Substitutions in a minibinder against a bacterial regulator

The target is a putative transcriptional regulator from bacteria.

Target sequence: MSDRSTEPVKIEDEEELCCEDSHPSHSADVNAIPTEMLSVEKAQRLSEFLGFLADPNRLRILSILAAKEMCVGDLAAILEMNESAVSHQLRTLRAIRLVNFRKQGRHVFYSLQDRQILDFYRSAIEHIDTTT

Starting binder: SEEAEIESAIRHALDLVDDLYDGRGEMSPEEVVEMAEFLIEYAEDILKDTPDDTKKSRKKRKGLRGLIKKLSKLRKKYRKKAEEARKAANQ

The two are predicted to dock like this:
């Protein structure tokens, strides 16, 4: 049991210094900045947004709302979460304008705010499905 | 049951009011007014469905009326702020 810790680490260190020895620049002009390159400010904003979405329950709520408008009670039942926990997740999603809501009497129904987030979500799922 | 649905609605209304008070500094004055108006109407709809036949239900009704009063004060404050912002934008 004690001899498997000595060989893999030492041998792999020199090769694992490589994030691939070939730079992308051998095929590209490093002086030509692509028009789609993110500014530092936009990269920071996108990073914060994606980090915000990195929550399995938050993603599960979004997946349900992508299919159908839902009230807190029904979301809680489907997700097997208490209503207060679901409300807190919805508060967060509403704060970044991912979801909207409307009332019908004493019921409040939640839905996705815009189609662009729906398209992003579906593209991400499609990517995950194709990398298996 | 109807009583459980009313309790759930009150809890959600309180959650939304907390959201408004926590987030109003990040919202435009017009957005705060719109949210306050929504929550006043929502609380009024809950109040309409809340009976007045027990000590518990009367306490719920009193709480809802207090919430509406609090929201009405916030709405008035932010209507003034919204008007000031509109005047500044038109100059």

Every structure and binding change here comes from computer prediction, not from lab measurement.

Trial 1. Problem: In the binder's second helix, Tyr42 rests against the target's Lys103, Arg106 and Val108 and hydrogen-bonds to the Arg106 backbone. What happens to affinity with Tyr42 to Leu? Solution: Predicted affinity falls sharply, and the starting design stays. No reliable binding arrangement emerges. Leucine lacks tyrosine's reach and hydroxyl, which may matter in this version of the binder.

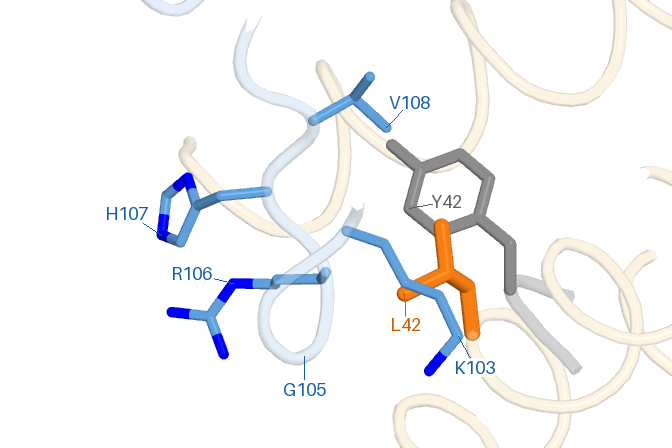
Tyr42 to Leu near the target's Lys103, Arg106 and Val108, with the old side chain gray, the new one orange and target residues blue. Here and below, any dashes link polar atoms that lie close in one sampled model; the text follows the consensus of the predictions, so the two can differ.

Trial 2. Problem: In the binder's first helix, Asp22 forms a salt bridge with the target's Arg91, while Gly23 has no lasting contact. True or false: Asp22 to Thr with Gly23 to Arg changes binding very little. Solution: False; predicted binding improves, making this the best design so far. Thr22 gives up the bridge, and Arg23 lies against the target's Ala95, despite the nearby positive charge of Arg94. Added packing or a steadier helix without glycine could help, but neither substitution is tested alone.

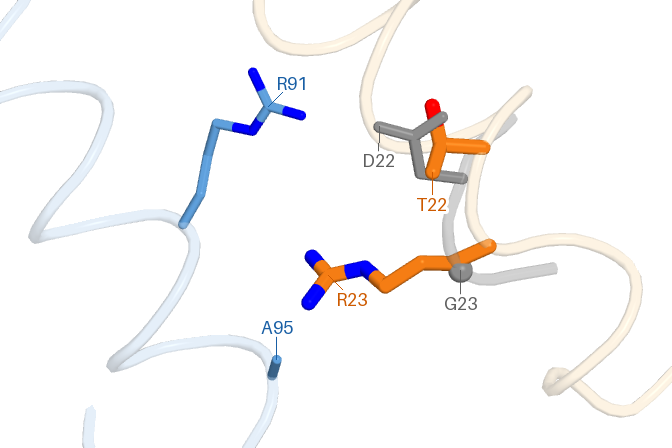
Asp22 to Thr and Gly23 to Arg, with the target's Arg91 and Ala95.

Trial 3. Problem: The binder's Ile6 only grazes the target's Arg106. Does Ile6 to Leu do anything to binding at all? Solution: Yes, it weakens predicted binding and is dropped. Leu6 sits more fully against Arg106, and the binder's Glu41 meets the target's Lys103, so the contacts do not explain the loss.

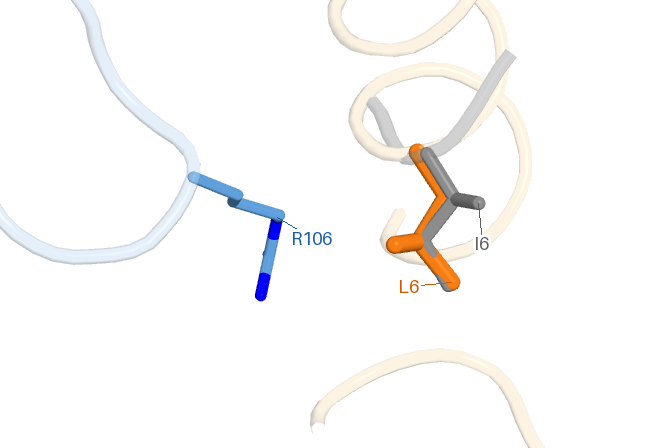
Ile6 to Leu beside the target's Arg106.

Trial 4. Problem: The binder's Glu2 now just brushes the target's Arg106, and its Ser8 hydrogen-bonds to the target's Glu83. What happens to affinity with Glu2 to Asn and Ser8 to Gly? Solution: Predicted affinity falls, and neither is kept. Asn2 hydrogen-bonds to Arg106, but Gly8 loses hold of Glu83. That loss, the missing negative charge or glycine's tendency to loosen helices could be responsible.

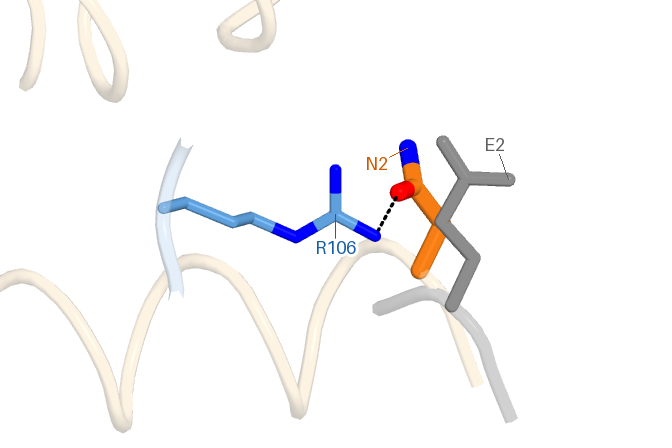
Glu2 to Asn beside the target's Arg106.

Trial 5. Problem: The binder's Glu5 forms a salt bridge with the target's Arg106, which Glu2 touches lightly. True or false: Glu2 to Asn with Glu5 to Lys changes binding very little. Solution: False; predicted binding deteriorates badly, and the pair is discarded. The binder finds no dependable placement. Removing acids and adding a positive charge beside an arginine probably turns attraction into repulsion.

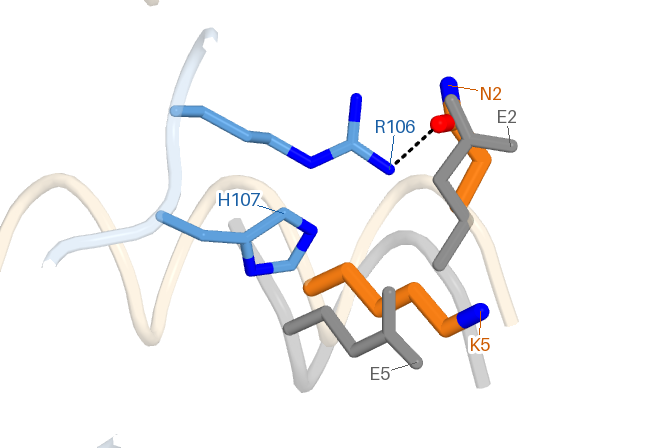
Glu2 to Asn and Glu5 to Lys, with the target's Arg106 and His107.

Trial 6. Problem: The binder's His12 nestles among the target's Val72, Val108 and Tyr110, hydrogen-bonding to the tyrosine, while its Ile46 leans on the target's Arg106. Do His12 to Arg and Ile46 to Gly do anything to binding? Solution: Yes, they greatly weaken predicted binding and are dropped. The binder docks differently, with Arg12 against the target's Phe52 and Gly46 out of steady contact. Arginine may fit the histidine's niche poorly, and glycine has no side chain to pack.

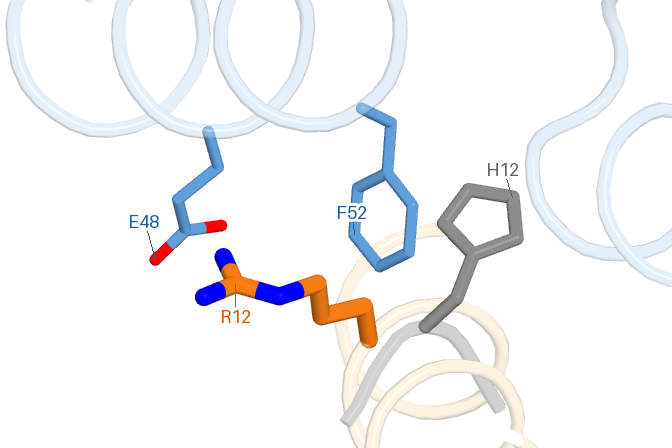
His12 to Arg, with the target's Glu48 and Phe52.

Trial 7. Problem: The binder's Phe38 lies across the target's strand residues Phe101, Arg102 and Lys103. What happens to affinity with Phe38 to Thr? Solution: Predicted affinity holds steady, and the best design so far stays. Thr38 only skims Phe101 and Lys103. Elsewhere, the binder's Thr22 and Glu41 engage the target's Arg91 and Lys103, while its Ala9 leaves Arg106. The ring appears dispensable, perhaps because other contacts compensate.

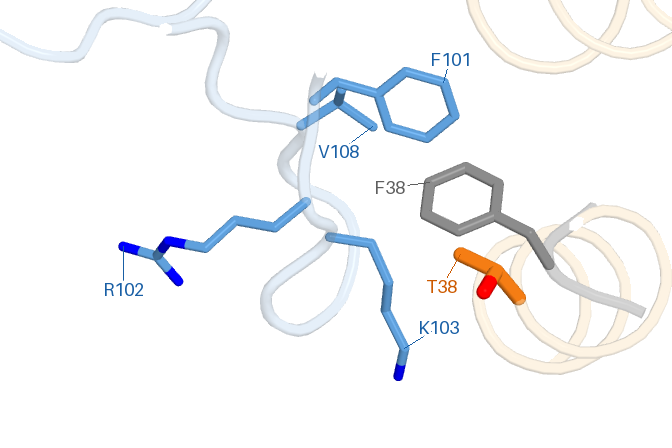
Phe38 to Thr beside the target's Phe101, Arg102, Lys103 and Val108.

Trial 8. Problem: The binder's Glu2 grazes the target's Arg106, and its Arg23 rests on the target's Ala95 near Arg94. True or false: Glu2 to Arg with Arg23 to His changes binding very little. Solution: False; predicted binding deteriorates steeply, and neither is kept. Arg2 brings positive charge close to Arg106, His23 only brushes the target's Arg91, and the binder's Asp15 loses its hydrogen bond to the target's Ser87. Repulsion and lost packing may both contribute.

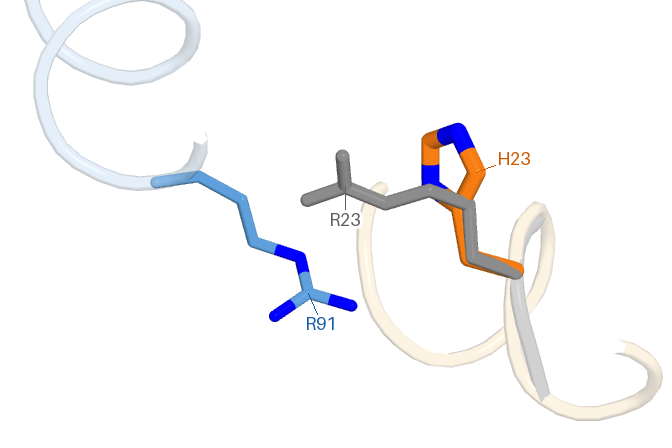
Arg23 to His beside the target's Arg91.

Trial 9. Problem: In the second helix, the binder's Asp49 both presses against the target's Arg106 and forms a salt bridge with it. Does Asp49 to Phe do anything to binding? Solution: Yes, it weakens predicted binding and is set aside. Phe49 still lies against Arg106, but an uncharged ring apparently cannot make up for the bridge.

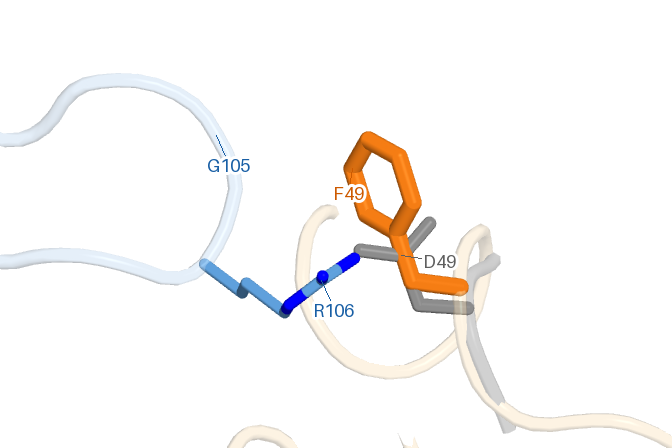
Asp49 to Phe beside the target's Gly105 and Arg106.

Trial 10. Problem: Methionine is a more flexible replacement for that same Asp49, the binder's partner for the target's Arg106. What happens to affinity with Asp49 to Met? Solution: Predicted affinity falls sharply, so aspartate stays. Met49 contacts the target's Gly105 and Arg106, and the binder's Phe38, Glu41 and Tyr42 all gain packing. Both hydrophobic replacements lose ground, suggesting that charge matters more here than extra contact.

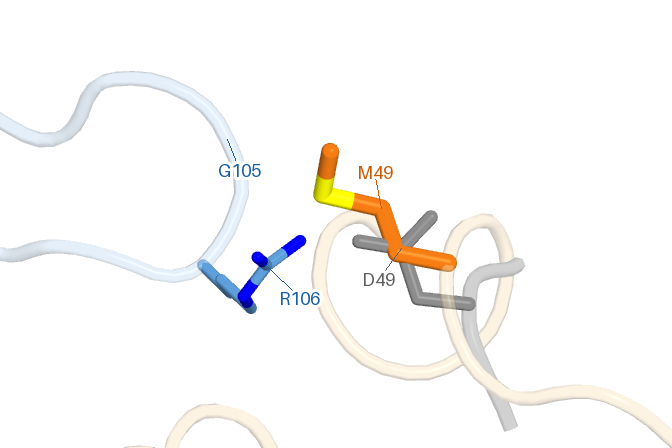
Asp49 to Met beside the target's Gly105 and Arg106.

Trial 11. Problem: The binder's His12 sits among the target's Val72, Val108 and Tyr110, while its Glu2 and Glu41 lightly touch the target's Arg106 and Lys103, respectively. True or false: Glu2 to Asn, His12 to Arg and Glu41 to Asp together change binding very little. Solution: False; predicted binding deteriorates severely, and all are dropped. No convincing complex forms. Arg12 is a suspect, given trial 6, though it never appears alone.

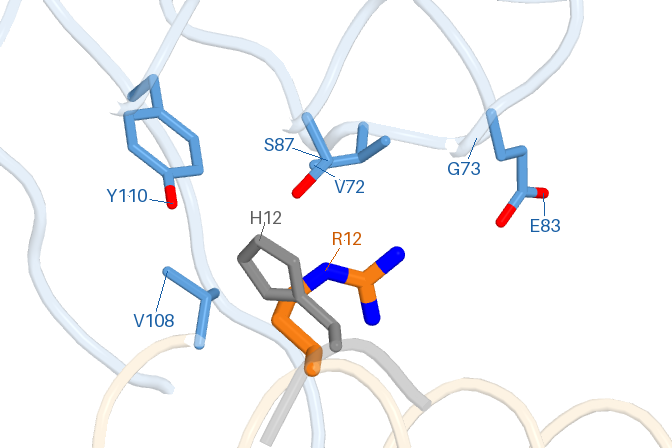
His12 to Arg, with the target's Val72, Ser87, Val108 and Tyr110.

Trial 12. Problem: In the first helix, the binder's Leu16 sits against the target's Phe101. Does Leu16 to Gly do anything to binding? Solution: Yes, it weakens predicted binding drastically, so leucine stays. The model cannot place the binder with confidence. Glycine likely leaves a gap beside the aromatic ring and may also destabilize the helix.

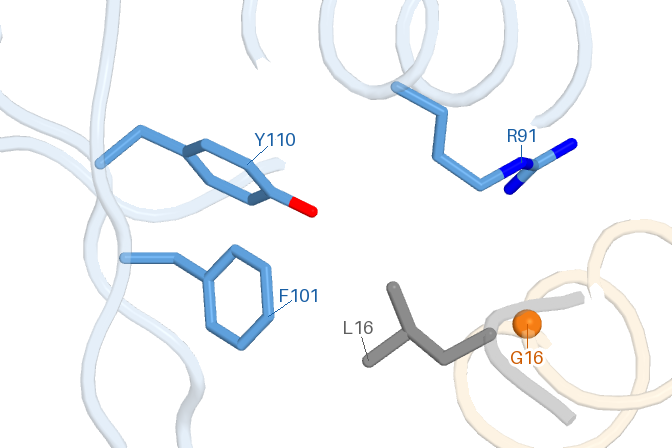
Leu16 to Gly near the target's Arg91, Phe101 and Tyr110.

Trial 13. Problem: The binder's Ser8 hydrogen-bonds to the target's Glu83, and its Met35 rests on the target's Phe101. What happens to affinity with Ser8 to Ala and Met35 to Gln? Solution: Predicted affinity falls, and the pair is discarded. Ala8 hardly reaches Glu83, while Gln35 trades Phe101 for a hydrogen bond to the target's Arg94. That bond seems not to repay the combined losses.

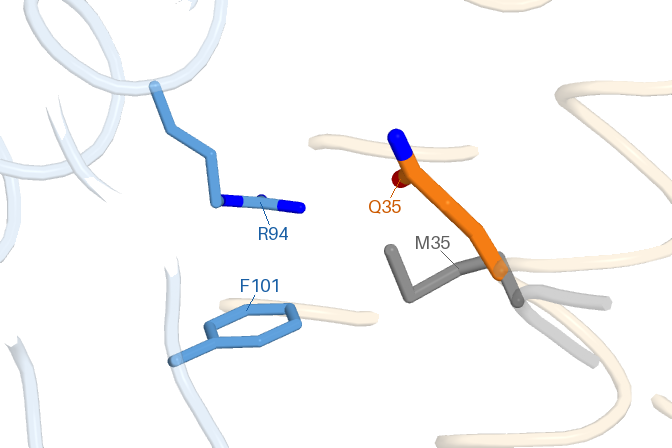
Met35 to Gln, with the target's Arg94 and Phe101.

Trial 14. Problem: The binder's Thr22 and Arg24 have no lasting target contacts, while its Tyr42 touches the target's Lys103, Arg106 and Val108 and hydrogen-bonds to the Arg106 backbone. True or false: Thr22 to Asp, Arg24 to Ala and Tyr42 to Leu together change binding very little. Solution: False; predicted binding improves, and this becomes the best design so far. Asp22 restores its salt bridge to the target's Arg91, though the binder's Asp18 loses its own. Ala24 stays clear, and Leu42 keeps the packing without the hydrogen bond. A less positive binder may suit this arginine-rich surface, but no single substitution can take credit. Given trial 1, leucine's effect evidently depends on the surrounding sequence.

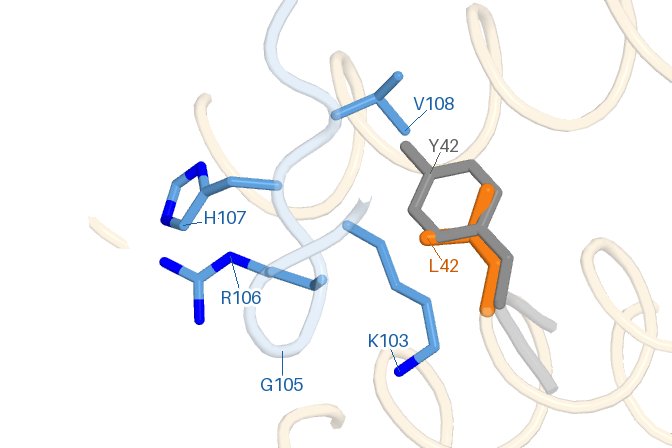
Tyr42 to Leu beside the target's Lys103, Arg106 and Val108.

Trial 15. Problem: The binder's Ile6 skims the target's Arg106, and its Ala13 and Lys48 make no steady target contact. Do Ile6 to Leu, Ala13 to Leu and Lys48 to Glu do anything to binding? Solution: Not really; the set is predicted to be neutral and is not kept. Leu6 remains marginal and the others stay out of contact. Why Leu6 is costly in trial 3 but tolerated in this set is unclear.

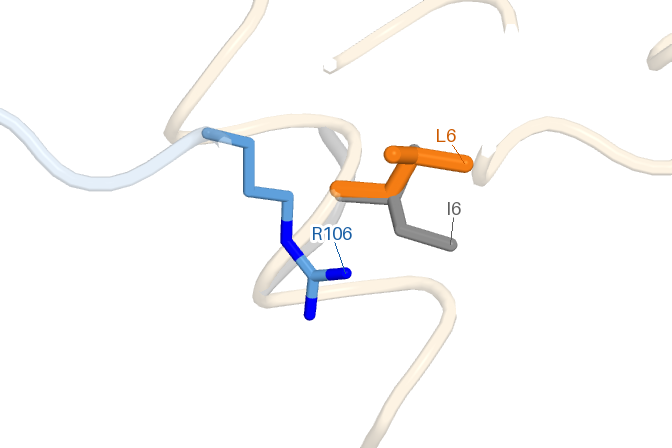
Ile6 to Leu beside the target's Arg106.

Trial 16. Problem: The binder's Phe38, now in the design containing Leu42, still covers the target's Phe101, Arg102 and Lys103. What happens to affinity with Phe38 to Thr here? Solution: Predicted affinity holds steady, and the substitution is left out. Thr38 makes only glancing contact with Phe101 and Lys103, while the binder's Leu16 reaches the target's Val108. Again, the large ring seems unnecessary.

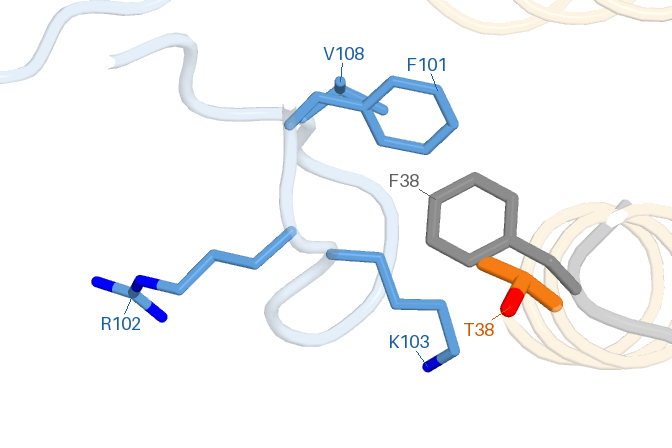
Phe38 to Thr near the target's Phe101, Arg102, Lys103 and Val108.

Trial 17. Problem: Glutamine offers a longer polar side chain where the binder's Phe38 meets the target's Phe101, Arg102 and Lys103. True or false: Phe38 to Gln changes binding very little. Solution: False; predicted binding improves, and the substitution is kept. Gln38 rests on Phe101, as the binder's Leu39 now does too. The binder's Leu16 reaches the target's Val108, though its Asp15 loses the hydrogen bond to Ser87. Glutamine may let neighbors settle closer while keeping packing that threonine is too short to provide.

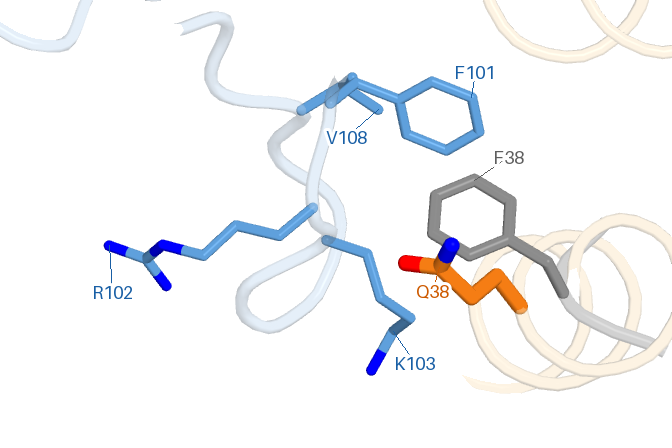
Phe38 to Gln beside the target's Phe101, Arg102, Lys103 and Val108.

The overall best design comes from trial 17. It differs from the start by Gly23 to Arg, Arg24 to Ala, Phe38 to Gln and Tyr42 to Leu, and is predicted to bind far better, with a confidently modelled interface.

Final binder: SEEAEIESAIRHALDLVDDLYDRAGEMSPEEVVEMAEQLIELAEDILKDTPDDTKKSRKKRKGLRGLIKKLSKLRKKYRKKAEEARKAANQ

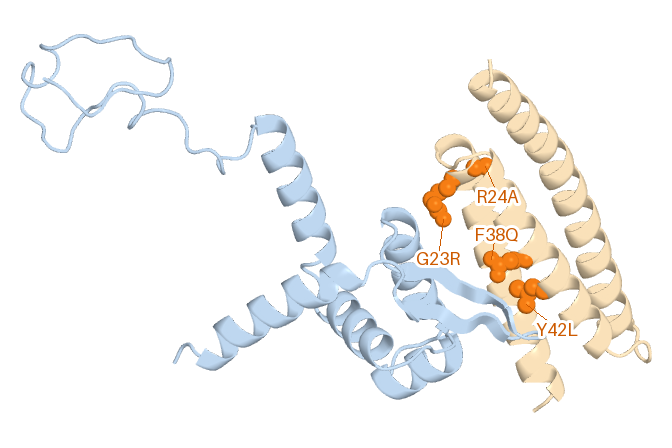
The whole final complex, with the target pale blue, the binder pale orange and side chains that differ from the start as orange spheres.

The predictions favor a binder that surrounds a hydrophobic center with acids. At the center, the binder's Leu16, Met35 and Leu39 meet the target's Phe101, with Leu16 the clearest requirement. Binder position 38 does best with glutamine, and Leu42 covers the target's Lys103, Arg106 and Val108, although it is tolerated only alongside other substitutions. The binder's His12 supplies a compact, hydrogen-bonding ring among the target's Val72, Val108 and Tyr110, and its Ser8 offers a hydroxyl to the target's Glu83.

Around the edge, the binder's Glu2, Glu5 and Asp49 pair with the target's Arg106, Asp19 and Asp22 with Arg91, Glu31 with Arg97, and Asp45 with Lys103. Of these, Asp49 has the most direct support. The binder's Arg23 shows that a positive side chain can be accommodated where it also packs, here on the target's Ala95. The predictions argue against positive charges facing the target's Arg106, hydrophobic replacements for the binder's Asp49 and glycine at helical contact positions, and they count against arginine at binder position 12, though only in combinations.